Researcher: The target is the EIIB subunit of a PTS transporter from Bacillota, possibly just one domain of it: MNDKELAKKIYDLVGGSENIDSAMYCATRLKVMVRDKSKVKIKEIENLPKVKGSFFNAGQYQIILGTGLVDKVYDEFAPLLKGSSSSGEPTTKKF

The starting binder is a nanobody, numbered sequentially along its chain: QVQLQESGGGLVQAGGSLRLSCAASGSIYIIIESGWYRQAPGKQRELVAAIYHYESADYANSVKGRFTISRDNAANTVYLQMNSLKPEDTAVYYCNVIAGDYDEGAYEYWGQGTQVTVSS

Here is the predicted structure of the unmutated complex.
Amino acid sequence: MNDKELAKKIYDLVGGSENIDSAMYCATRLKVMVRDKSKVKIKEIENLPKVKGSFFNAGQYQIILGTGLVDKVYDEFAPLLKGSSSSGEPTTKKF
Amino acid sequence: QVQLQESGGGLVQAGGSLRLSCAASGSIYIIIESGWYRQAPGKQRELVAAIYHYESADYANSVKGRFTISRDNAANTVYLQMNSLKPEDTAVYYCNVIAGDYDEGAYEYWGQGTQVTVSS
Repeated sequence: MNDKELAKKIYDLVGGSENIDSAMYCATRLKVMVRDKSKVKIKEIENLPKVKGSFFNAGQYQIILGTGLVDKVYDEFAPLLKGSSSSGEPTTKKF
Repeated sequence: QVQLQESGGGLVQAGGSLRLSCAASGSIYIIIESGWYRQAPGKQRELVAAIYHYESADYANSVKGRFTISRDNAANTVYLQMNSLKPEDTAVYYCNVIAGDYDEGAYEYWGQGTQVTVSS
């Protein structure tokens, strides 16, 4: 599964544009602010290849991808949000 | 509530070794991710190493082959073995832990930092 396919599956499994307020990333994790936590298919996301785990922190869903992958997946994930009005986080060097 | 206690820092000559430890205590159901970050004066905090579920690990390029992250799940302790130390490794090293509480979800915790100084 390439990074674009992985990003698309994550996008769909967190509930798509209807459920995503914003996204950003840190050194190891993709971070997605969701509207309704119950729409996130956590088990399916954790079963995706290269996903090392996930958790919620105060309504923000965080998906552990590890260094070297997370930035690539974010670059494919962010364009999917432009059809909503919720994307806007800058890339790289922000923790 | 989780508390982190770092130890093992200090002054060492170039080429030497140190082992950092970070013990997590408190209400811990599961540790999801542990890591070591470092910050040198005037620089941004950067990831040094992370260890994930199932013991997979990532390293910064500058430390690959010299540093090893490991953990003891029974002791809720993460380690950073630092070999072949260089003056460029001089920084404050911070432990970072993502831990689940029994009924409260998961949270990110940071240690207070331990100084590592590598002299030439």

Where does it sit?

Modeller: Against target strands carrying R29, K52, F55 and I64, and loops carrying A27, T28 and T67. Every structure and binding effect here is inferred by computation rather than observed.

Researcher: Does I98M, in the binder's CDR3, push affinity up or down?

Modeller: Down, by prediction. I98 rests against target R29 and F55, and with methionine the binder has no reliable placement. A compact, branched side chain may fit there better than a long, flexible one.

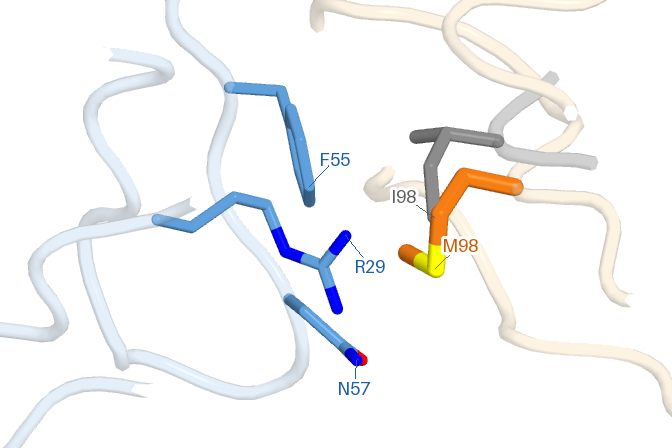
I98M near target R29, F55 and N57, with the old side chain gray, the new one orange and target residues blue. Dashes in these pictures mark polar contacts in a single prediction; a bond that most other predictions lack is treated as absent in the text.

Researcher: If we swap in S56Y, in CDR2, does the binder hold on any differently?

Modeller: Yes, it is expected to lose hold. S56 only grazes target K52, and the mutant's binding position is uncertain. This edge may not welcome a bulky ring.

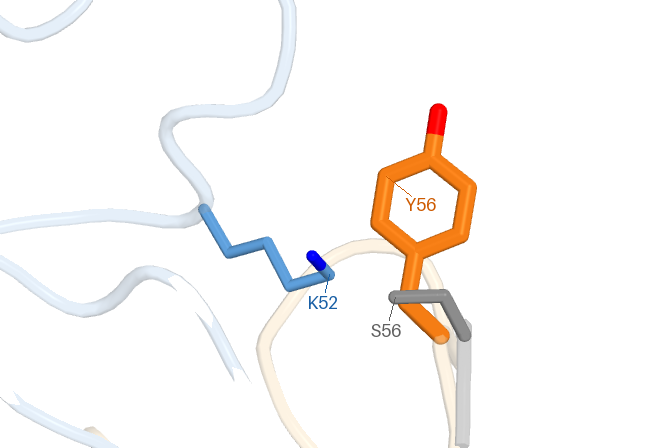
S56Y beside target K52.

Researcher: Does D58P, also in CDR2, improve or worsen binding?

Modeller: It worsens predicted binding. D58 lies against target T67 and hydrogen-bonds to its backbone. Proline's side chain cannot make that bond, which may be why no dependable complex emerges.

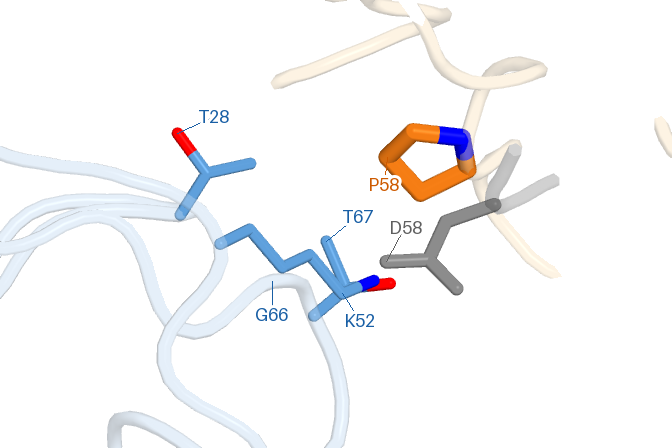
D58P with target T28, K52, G66 and T67.

Researcher: Does Y52N make this a weaker binder?

Modeller: Yes, weaker as modelled. This CDR2 tyrosine spans target T28, K52 and I64. The mutant's placement is unclear, but asparagine is probably too small and polar to cover that surface.

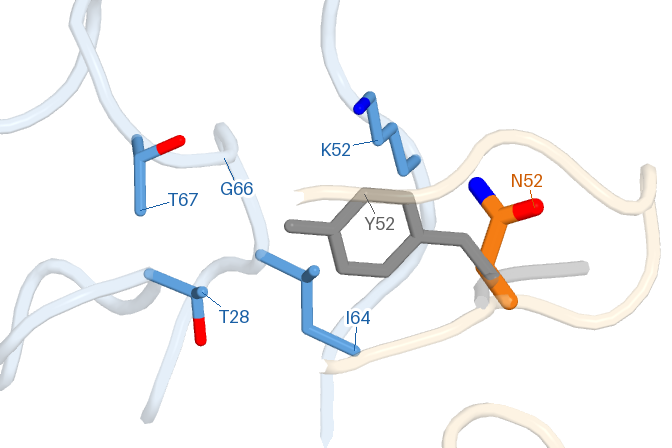
Y52N among target T28, K52, I64, G66 and T67.

Researcher: Which way do E33R, in CDR1, and I98E together move affinity?

Modeller: Sharply down, in the prediction, with no trustworthy arrangement. Binder E33 hydrogen-bonds to target T28 and forms a salt bridge with R29. Arginine reverses that charge, while I98E removes a hydrophobic partner of F55. Either could be responsible.

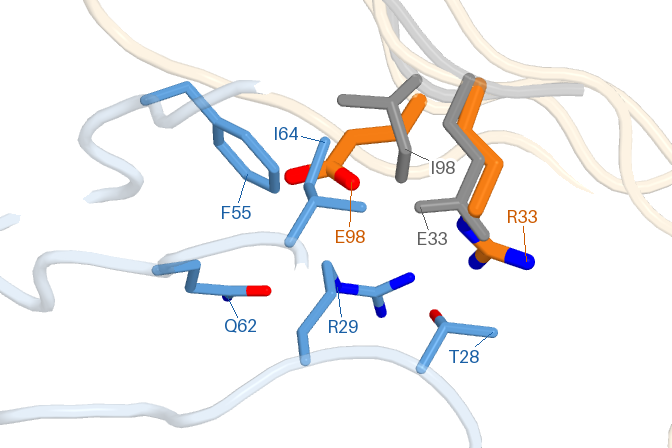
E33R and I98E laid onto the parent's pose, near target T28, R29 and F55.

Researcher: With E33G alone, is the hold any different?

Modeller: Yes, the computed hold is far weaker, and the binder finds no convincing position. Glycine offers no side chain to target T28 or R29, so the glutamate's hydrogen bond and salt bridge appear central.

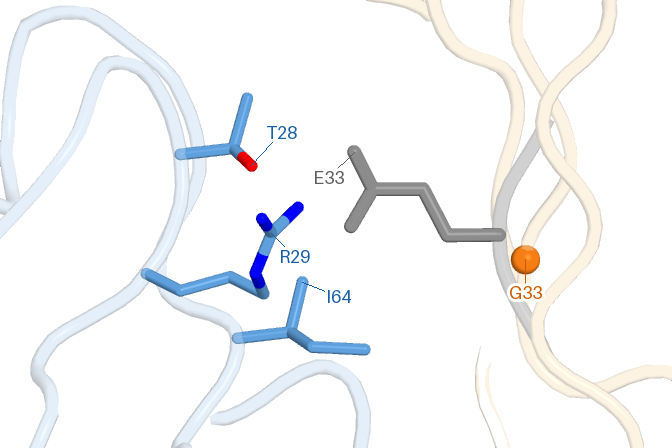
E33G with target T28, R29 and I64.

Researcher: Is A106T, in CDR3, better or worse for binding?

Modeller: Neither; it looks neutral in the model. Alanine and threonine both lean on target F55, and the extra bulk brings no evident gain.

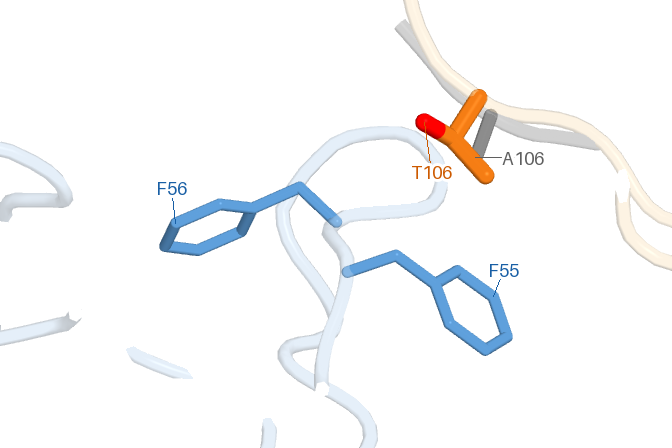
A106T beside target F55 and F56.

Researcher: Does N96G, at the base of CDR3, weaken the binder?

Modeller: No, it is predicted to be stronger. Neither residue keeps a consistent contact with the target, but the binder's framework Y37 now meets target F95. The effect may be indirect, through room freed nearby. N96G joins the parent sequence.

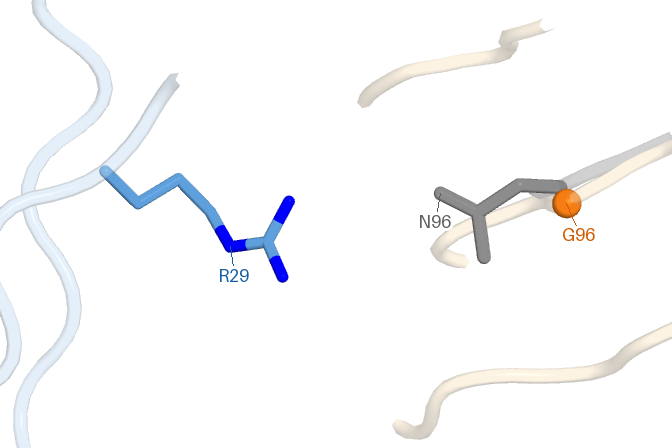
N96G near target R29.

Researcher: Does Y107L, in CDR3, raise or lower affinity?

Modeller: It lowers predicted affinity. Both residues just brush target N57, but binder A106 loses its backbone hydrogen bond to N57, and framework W110 loses contact with target F95. The tyrosine may support the loop's shape.

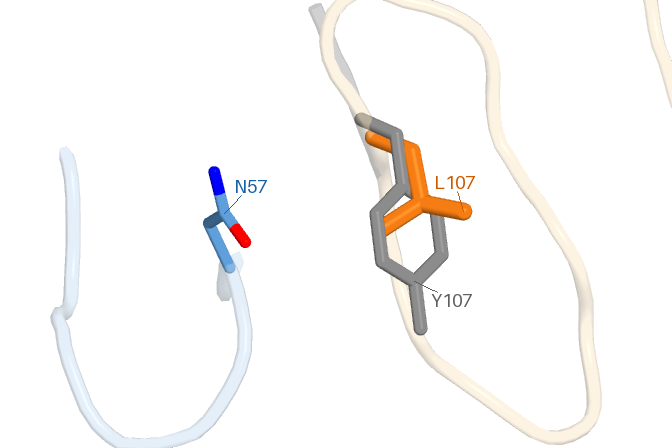
Y107L beside target N57.

Researcher: If we swap in S56W and Y107D, does the hold change?

Modeller: Yes, it is expected to be much poorer. Both positions go from glancing contacts to fuller ones: W56 lies against target K52, and D107 hydrogen-bonds to target N57. Those gains don't explain the drop, though each position has already fared worse with another mutation.

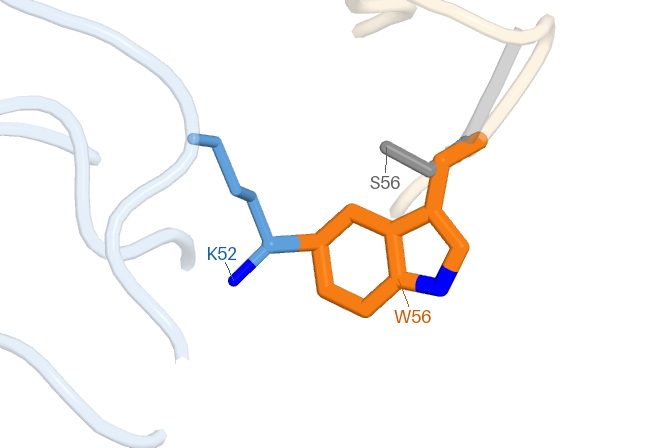
S56W beside target K52.

Researcher: Do E33H and CDR3's E108Y together improve or worsen binding?

Modeller: They greatly worsen modelled binding. H33 keeps the hydrogen bond to target T28 and touches R29, I64 and F95, while Y108 meets target N57 and hydrogen-bonds to Q62. But both glutamates' salt bridges to R29 vanish, and framework L47 leaves target T67. The new contacts apparently cannot replace that charge pairing.

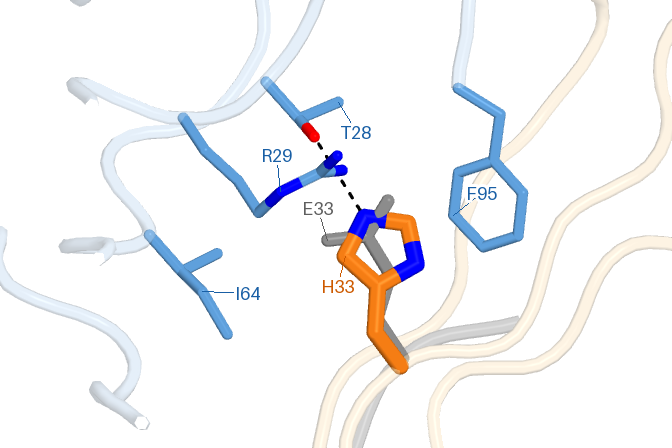
E33H among target T28, R29, I64 and F95.

Researcher: Is the I32L mutant, changed in CDR1, a weaker binder?

Modeller: Not weaker; stronger, by prediction. Both side chains sit against target F55, so the contacts don't explain it, though leucine's branching may fit the ring better. I32L is carried into the parent sequence.

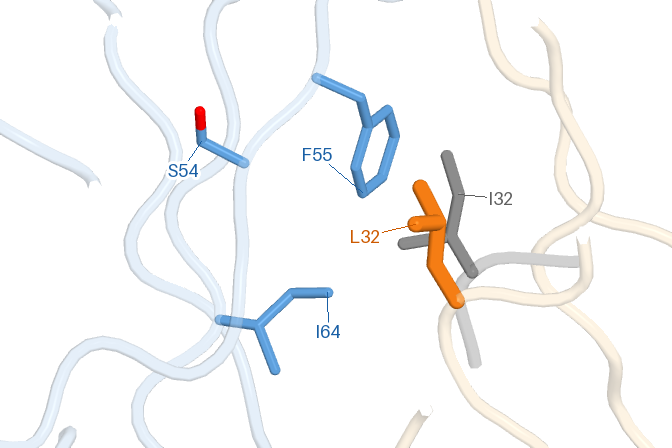
I32L with target S54, F55 and I64.

Researcher: Does Y59H, in CDR2, send affinity up or down?

Modeller: Neither direction, the model suggests. Tyrosine skims target T67, and histidine has no lasting contact. Target F95 gains binder E46 as a neighbour and loses W110, perhaps an even trade. The parent keeps Y59.

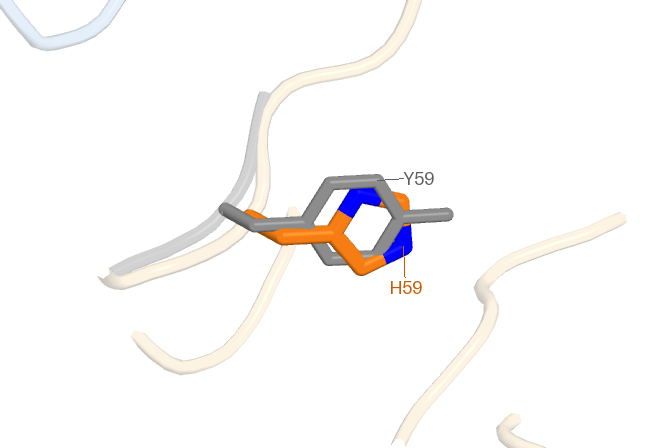
Y59H, with no target residue close enough to be drawn.

Researcher: With I98E by itself, does the binder hold on differently?

Modeller: Yes, its predicted hold falls steeply, leaving its position unresolved. Glutamate might seem a natural partner for target R29, but isoleucine also covers F55, where a charge would probably be costly to bury.

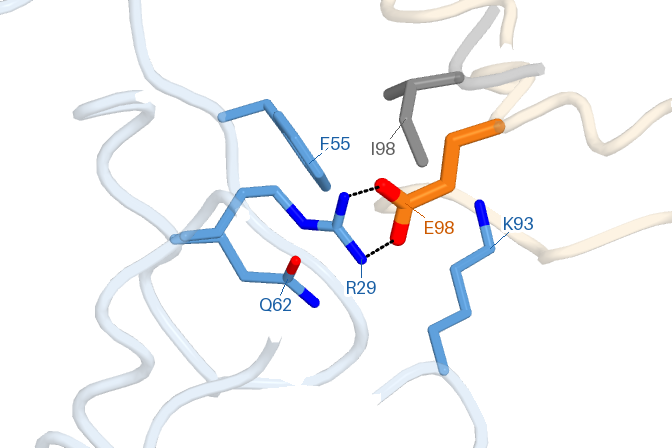
I98E with target R29, F55, Q62 and K93.

Researcher: Does D58G help or hurt binding?

Modeller: It hurts computed binding. The hydrogen bond to target T67's backbone disappears, leaving only a faint touch. With proline also unfavorable, the aspartate side chain itself seems to matter.

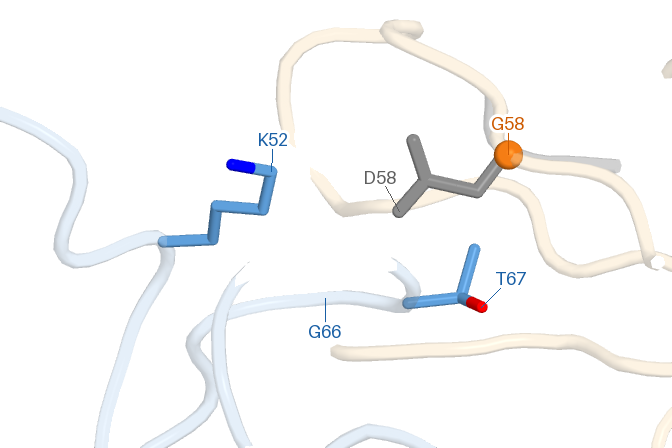
D58G with target K52, G66 and T67.

Researcher: Do E104Y and A106G, both in CDR3, make a weaker binder?

Modeller: No, a far stronger one, as predicted. Position 104 gives up a salt bridge with target K37, while the tyrosine settles against target I42 and gains a backbone-to-backbone hydrogen bond with F56. G106 loses alanine's contact with target F55 but keeps its backbone bonds to F56 and N57. The loop may lie more snugly along that strand, though neither mutation can be credited alone. Both are kept.

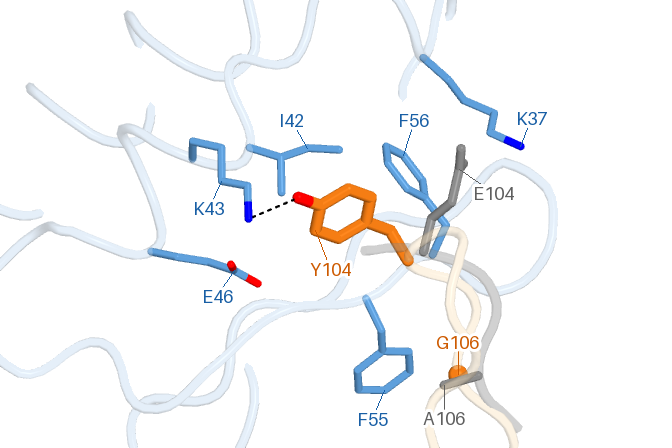
E104Y and A106G with target K37, I42, F55 and F56.

Researcher: Which design comes out best overall?

Modeller: The one combining I32L, N96G, E104Y and A106G, with a confidently modelled interface and far better predicted binding than the start: QVQLQESGGGLVQAGGSLRLSCAASGSIYIILESGWYRQAPGKQRELVAAIYHYESADYANSVKGRFTISRDNAANTVYLQMNSLKPEDTAVYYCGVIAGDYDYGGYEYWGQGTQVTVSS

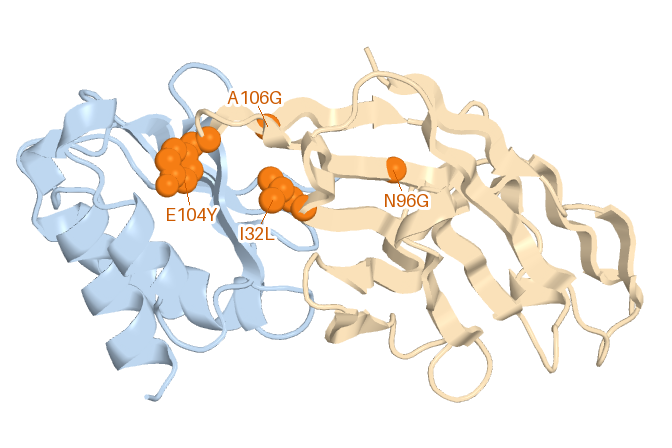
The final complex, with the target pale blue, the binder pale orange and side chains differing from the start as orange spheres.

Researcher: So what does this target want from a binder?

Modeller: The predictions favor acidic partners for target R29: binder E33, which also bonds to T28, and probably E108, though it is never changed alone. They favor branched hydrophobic residues, L32 and I98, against target F55. In CDR2, they favor the Y52 ring across target T28, K52 and I64, and D58 bonded to T67's backbone.

In CDR3, they favor glycine at 96, tyrosine at 107, and the Y104 and G106 pair, whose backbone bonds to target F56 and N57. In the framework, Y37 and W110 meet target F95, and L47 meets A27 and T67.

They argue against removing the acid at 33 or 58, shrinking Y52, placing methionine or glutamate at 98, and putting a bulky ring at 56.